The target was a DUF4300 domain-containing protein from Streptococcus.

Target sequence: MKNSVTIPKLEKNDQLLFLDNDAIDKGKVFDSQDKEEFDILFSRVPTEATTDVKVHAEKMETFFSQFQFNDKARMLSVVLHDNLDGEYLFVGHVGVLVPADDGFLFVEKLTFEEPYQAIKFASKEDCYKYLGTKYADYTGDGLAKPFIMDNDKWVKL

Starting binder sequence: MTVFEEFLEVIRELFKTPEFKKFSPEQQNMARNLMFDALEFFKRNGGDEKALEDYFDRVVDSFGDDGGYVRTVFRIFMSLLRELLSR

The structures and binding effects below, however plausible, were all computed rather than measured.

## Variant 1

Binder Phe36, which lay against target Phe90 and Tyr138, went to Ala, and Phe63, against target Phe112, went to Trp. Built from the starting sequence, this variant was predicted to bind neither more strongly nor more weakly, and was not kept. Ala36 only grazed the target, while Trp63 still met Phe112. New contacts elsewhere, including a hydrogen bond from binder Asn29 to target Arg44, may have offset the missing ring.

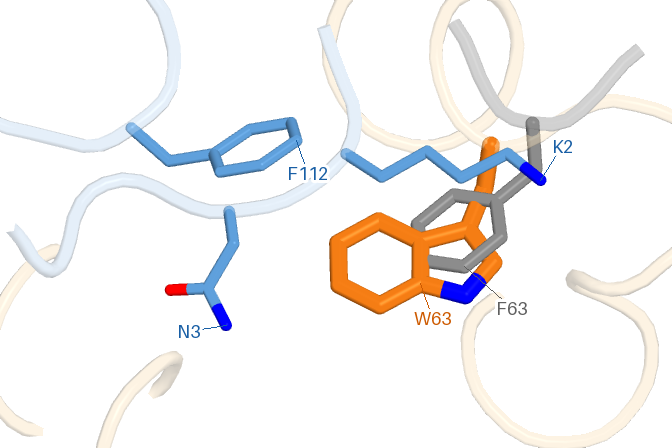
Phe63 to Trp near target Phe112, with the old side chain gray, the new one orange and target residues blue. The close-ups each come from a single predicted structure, whose polar contacts are dashed; the text follows the consensus of the predictions, so the two can differ.

## Variant 2

The binder mutations were Phe15 to Met, Arg32 to Ser and Arg44 to Met. Phe15 had touched target Leu84, while the arginines had formed salt bridges to target Asp85 and Glu114, respectively. Introduced into the parent sequence, they produced a large predicted loss in binding and were dropped. No reliable complex could be modelled, so the cause was unclear, though losing an aromatic contact and charge pairing together could have been too much.

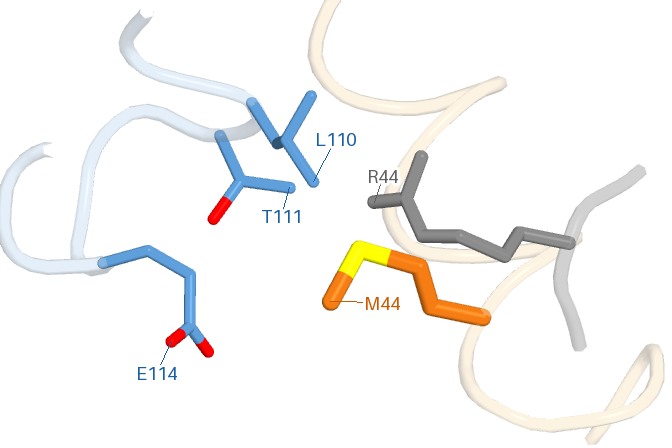
Binder Arg44 to Met, near target Leu110, Thr111 and Glu114.

## Variant 3

The change was binder Met30 to Ile, at a helix 3 position touching target Met1. The modelled hold on the target was neither tighter nor looser, so the parent stayed. Ile30 made no consistent contact, suggesting that this interaction with the target's N-terminus contributed little.

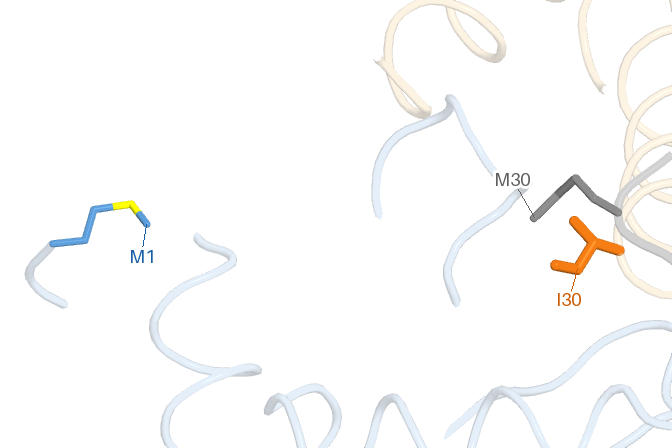
Met30 to Ile, beside target Met1.

## Variant 4

Binder Arg12 went to Tyr, Asp37 to Val and Tyr55 to Gln. The originals had hydrogen-bonded to target Asn83, the Phe112 backbone and Thr111, respectively. With these mutations included, the binder was predicted to underperform the parent badly, and they were discarded. Its placement on the target became uncertain. Valine's side chain cannot accept a backbone hydrogen bond as aspartate's does, but any of the mutations could have been responsible.

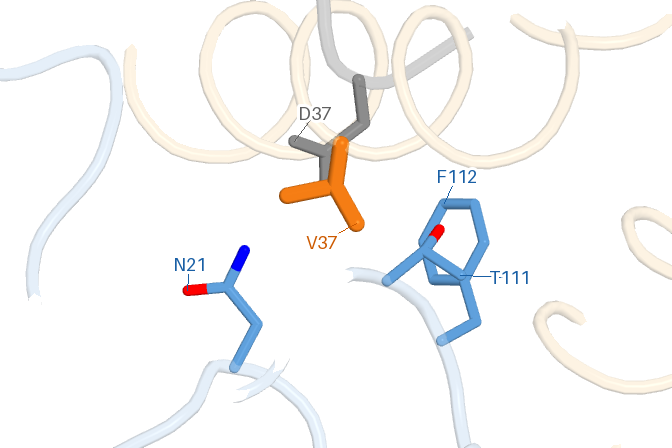
Asp37 to Val, near target Asn21, Thr111 and Phe112.

## Variant 5

Binder Leu34, resting on target Phe112, went to Arg, and Tyr55, which hydrogen-bonded to target Thr111 and touched Glu113, went to Phe. Engineered into the parent sequence, the pair greatly loosened predicted binding and was not retained. Again, no dependable docking emerged. Putting a charge against a hydrophobic ring and removing a hydrogen-bonding hydroxyl were both plausible causes.

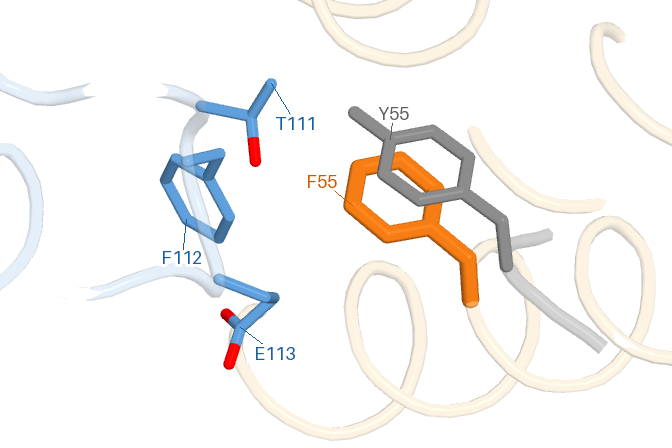
Tyr55 to Phe, near target Thr111, Phe112 and Glu113.

## Variant 6

This variant combined Phe36 to Tyr with Leu39 to Tyr in binder helix 3. Phe36 had contacted target Phe90 and Tyr138, whereas Leu39 had no regular partner. The result was a stronger predicted hit and became the parent sequence. Tyr36 kept those contacts and added target Leu80, while Tyr39 lay against target Asp137 and Tyr138 and hydrogen-bonded to Asp137. Binder Glu40 also gained a hydrogen bond to Tyr138. Rings tipped with hydroxyls probably suited this mix of aromatic and acidic residues, though neither mutation was tested alone.

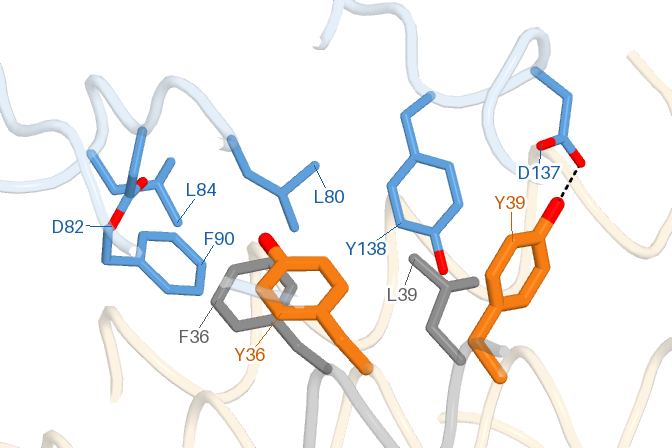
Phe36 to Tyr and Leu39 to Tyr, among target Leu80, Asp82, Phe90, Asp137 and Tyr138.

## Variant 7

Binder Leu8 went to Gln, Val59 to Thr and Asp65 to Glu. Leu8 had brushed target Asp137 and Tyr138, Val59 had touched target Phe112 and Glu113, and Asp65 sat in a loop without a partner. This variant was predicted to be much the stronger binder and replaced the parent. Gln8 settled against target Leu84, Thr59 kept only Phe112, and Glu65 stayed free. Binder Phe4 now reached target Tyr138 and Thr139, and Glu5 reached Gly140. Better seating of helix 1 may have explained the gain, but no single mutation could be credited.

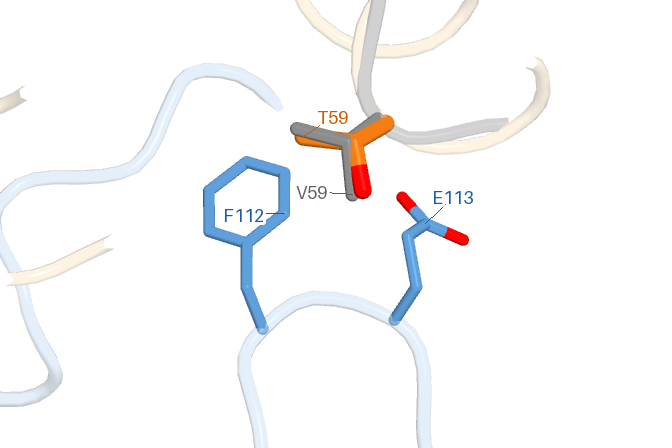
Val59 to Thr, beside target Phe112 and Glu113.

## Variant 8

The binder mutations were Phe15 to Trp, Arg32 to Lys and Tyr36 to Ile. Phe15 had touched target Leu84, Arg32 had paired with target Asp82 and Asp85, and Tyr36 had contacted target Leu80, Phe90 and Tyr138. Together they produced a large loss in computed binding and were dropped. Trp15 and Ile36 kept their partners, but Lys32 lost Asp85 and its contact with Phe90, and binder Phe4, Glu5 and Gln8 all lost contacts. Lysine's smaller charged group may have spanned the aspartates poorly, or the mutations may jointly have unseated helix 1.

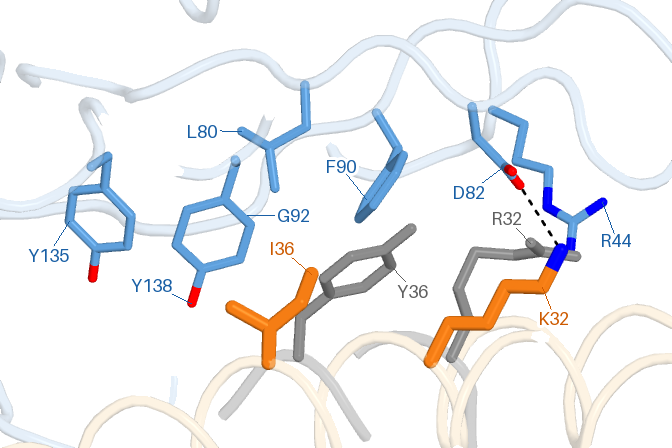
Arg32 to Lys and Tyr36 to Ile, near target Arg44, Leu80, Asp82, Phe90 and Tyr138.

## Variant 9

The only change was binder Asn33 to His, where asparagine had just skimmed target Phe90 and Val91. The predicted hold was tighter, and this became the parent sequence. His33 nestled against target Met1, Phe42 and Phe90 and hydrogen-bonded to the backbones of Phe42 and Val91. Binder Tyr36 also gained a hydrogen bond to target Asp82. The imidazole ring probably filled an aromatic-lined space while satisfying its polar backbone groups.

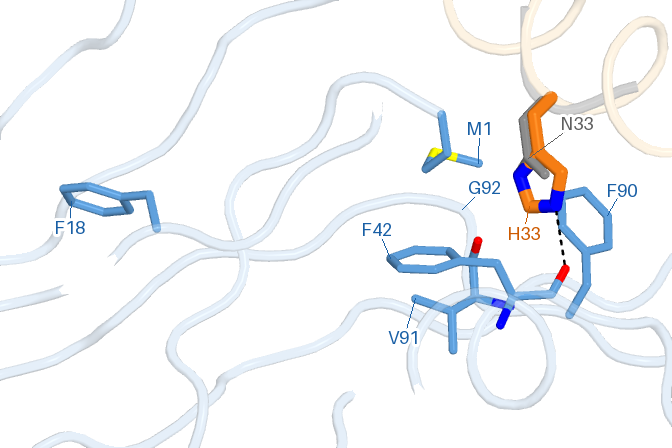
Asn33 to His, among target Met1, Phe42, Phe90 and Val91.

## Variant 10

Binder Glu13 went to Gln, Glu40 to Gln and Tyr55 to His. Glu13 had no partner, Glu40 had touched target Tyr135 and hydrogen-bonded to Tyr138, and Tyr55 had hydrogen-bonded along target Thr111 to Glu113. With these included, the binder was expected to track the parent closely, and they were not adopted. Gln13 stayed free, Gln40 added a bond to the target Lys134 backbone, and His55 bonded only to Glu113. Binder Arg12 lost its backbone bonds to target Asn83 and Leu84, so gains and losses may have cancelled.

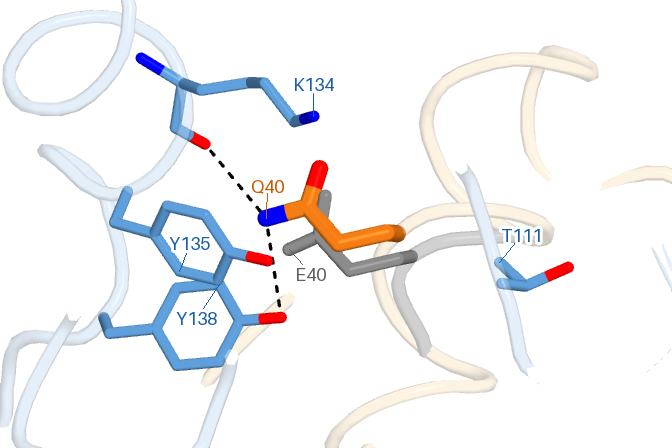
Glu40 to Gln, near target Lys134, Tyr135 and Tyr138.

## Variant 11

Binder Arg44 went to Asn. The arginine had formed a salt bridge with target Glu114 but also sat near the positive target Lys134. The mutation preserved predicted binding, leaving the parent in place. Asn44 had no lasting contact, so the attraction and repulsion may have roughly balanced. This made the loss of that salt bridge an unlikely sole cause in variant 2.

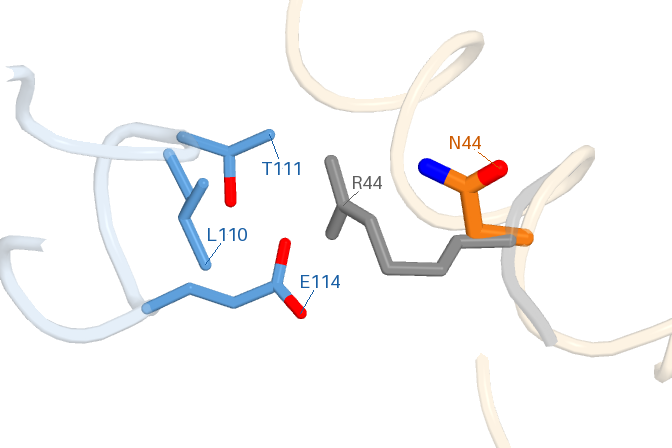
Binder Arg44 to Asn, near target Leu110, Thr111 and Glu114.

## Variant 12

Binder Glu40 to Gln was tested alone, at the position contacting target Tyr135 and Tyr138. It was a comparable hit in the prediction and was not kept. Gln40 retained both tyrosines and bonded to the target Lys134 backbone, while binder Arg12 again lost its backbone bonds. The negative charge appeared dispensable, since an amide could also hydrogen-bond to Tyr138.

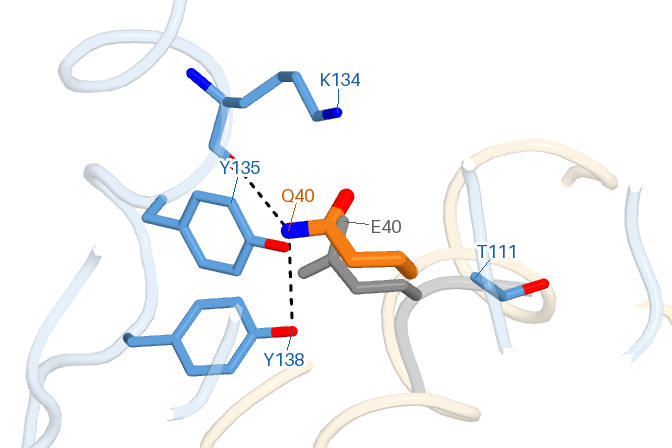
Glu40 to Gln, with target Thr111, Lys134, Tyr135 and Tyr138.

## Variant 13

Binder Gln8, against target Leu84, went back to Leu, and Met30, against target Met1, also went to Leu. This variant was predicted to be by far the weaker binder and was discarded. Leu8 only brushed target Asp137, Leu30 only brushed target Asn21, and binder Phe4 lost target Asp137, Tyr138 and Thr139. Given variants 3 and 7, the effect of position 8 on helix 1 was the likelier cause, although it was not isolated.

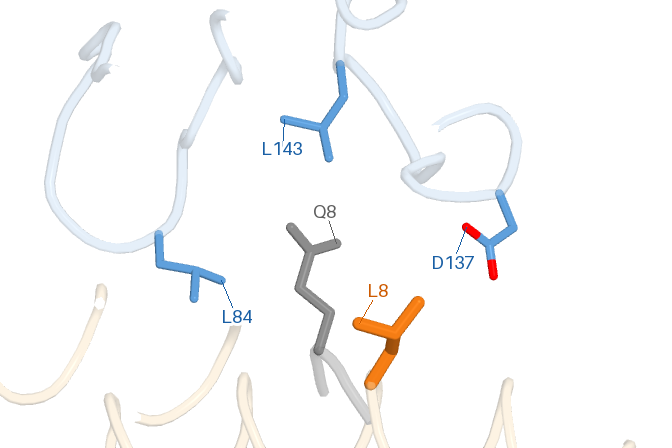
Gln8 to Leu, near target Leu84, Asp137 and Leu143.

## Variant 14

Binder Tyr55 went to His, replacing a ring that hydrogen-bonded to target Thr111 and the backbones of Phe112 and Glu113. This produced no net change in predicted binding, and the parent stood. His55 still touched Thr111 and bonded to Glu113, and binder Arg58 gained a salt bridge to Glu113. A smaller polar ring seemed sufficient, perhaps helped by that new pairing.

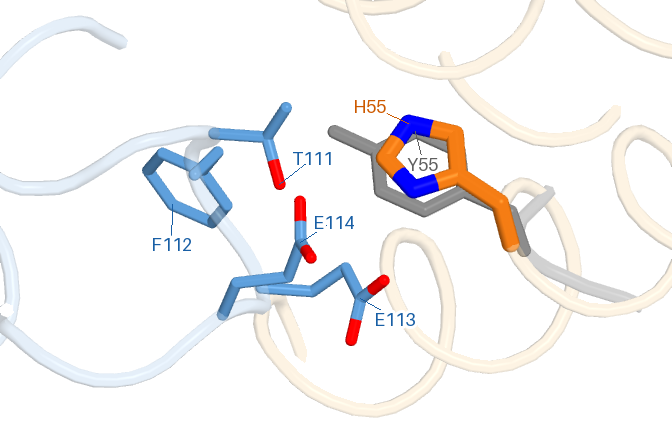
Tyr55 to His, beside target Thr111, Phe112, Glu113 and Glu114.

## Variant 15

The binder changes were Leu34 to Asn, Tyr39 to Phe and Glu40 to Arg. Leu34 had rested on target Phe112, while Tyr39 and Glu40 had hydrogen-bonded to target Asp137 and Tyr138, respectively. The modelled hold was looser, so they were dropped. Asn34 nearly lost Phe112, Phe39 and Arg40 made neither hydrogen bond, and Arg40 lay against target Lys134. Reduced hydrophobic contact, lost bonds and neighboring positive charges could each have contributed.

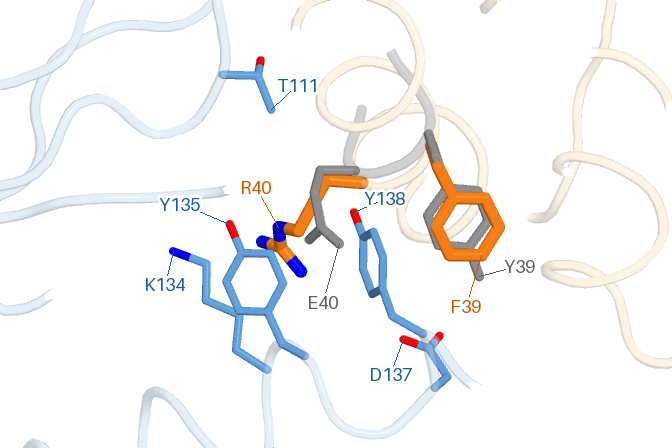
Glu40 to Arg and Tyr39 to Phe, near target Lys134, Tyr135, Asp137 and Tyr138.

## Variant 16

Binder Ser62, hydrogen-bonded to target Glu113, went to Lys. With it included, the binder was predicted to stay level with the parent, which was retained. Lys62 formed a salt bridge to Glu113 and touched target Phe112, but also approached target Lys109, whose like charge may have cancelled the benefit.

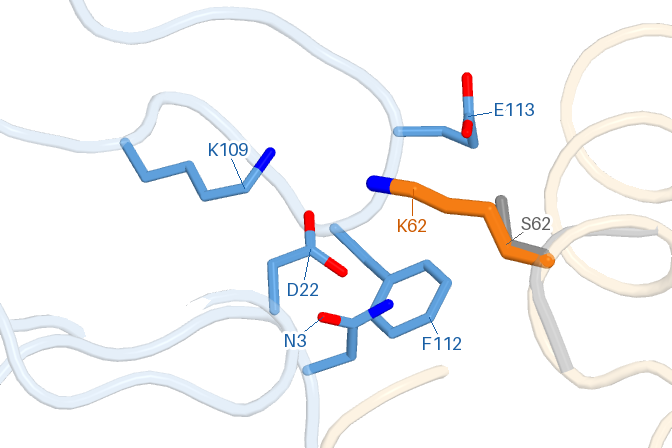
Ser62 to Lys, near target Lys109, Phe112 and Glu113.

## Variant 17

Binder Glu40 to Gln and Ser62 to Lys were combined, replacing hydrogen-bond partners of target Tyr138 and Glu113. The pair preserved computed binding and was not carried forward. Gln40 again bonded to Tyr138 and the target Lys134 backbone, and Lys62 paired with Glu113 near target Lys109. Each apparently brought the same trade-off as it had alone.

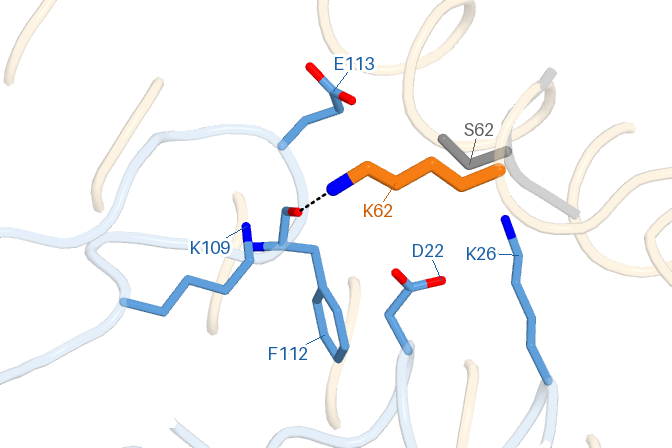
Ser62 to Lys, with target Asp22, Lys26, Lys109, Phe112 and Glu113.

## What the predictions favored

The best design was variant 9, predicted to bind far better than the start, with a confidently modelled interface. It carried Leu8 to Gln, Asn33 to His, Phe36 to Tyr, Leu39 to Tyr, Val59 to Thr and Asp65 to Glu.

Final binder sequence: MTVFEEFQEVIRELFKTPEFKKFSPEQQNMARHLMYDAYEFFKRNGGDEKALEDYFDRTVDSFGEDGGYVRTVFRIFMSLLRELLSR

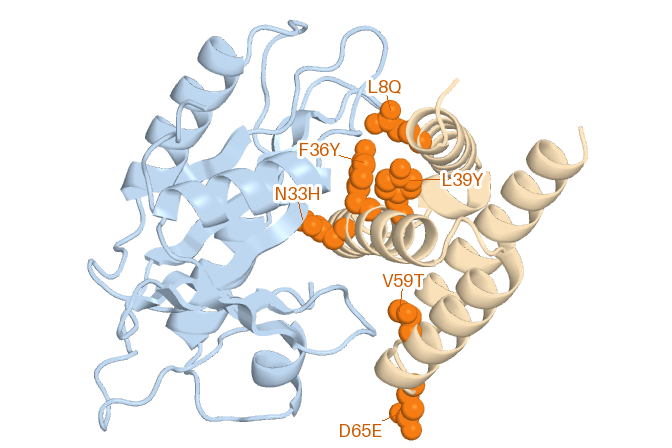
The final complex, with the target pale blue, the binder pale orange and side chains differing from the start as orange spheres.

Binder helix 3 carried the center of the interface, where the predictions favored rings that could also hydrogen-bond. His33, between target Phe42 and Phe90, was the only improvement isolated. Tyr36 and Tyr39 reached target Asp82 and Asp137 while contacting Tyr138.

The remaining preferences came largely from grouped mutations and were less certain. They were for Arg32 across target Asp82 and Asp85, Asp37 at the target Phe112 backbone, hydrophobic Leu34 against that ring, and a polar ring, Tyr or His, at binder position 55. In helix 1, the favored arrangement had Gln8, Arg12 and Phe15 against target Leu84, with Phe4 on the loop around target Tyr138.

Binder position 40 accepted Glu or Gln, and Ile30, Asn44 and Lys62 were each tolerated. Extra positive charge near target Lys109 or Lys134 brought no predicted gain. The predictions argued for avoiding polar or charged residues at binder position 34, replacements for Arg32, and combinations that stripped hydrogen bonds or loosened helix 1.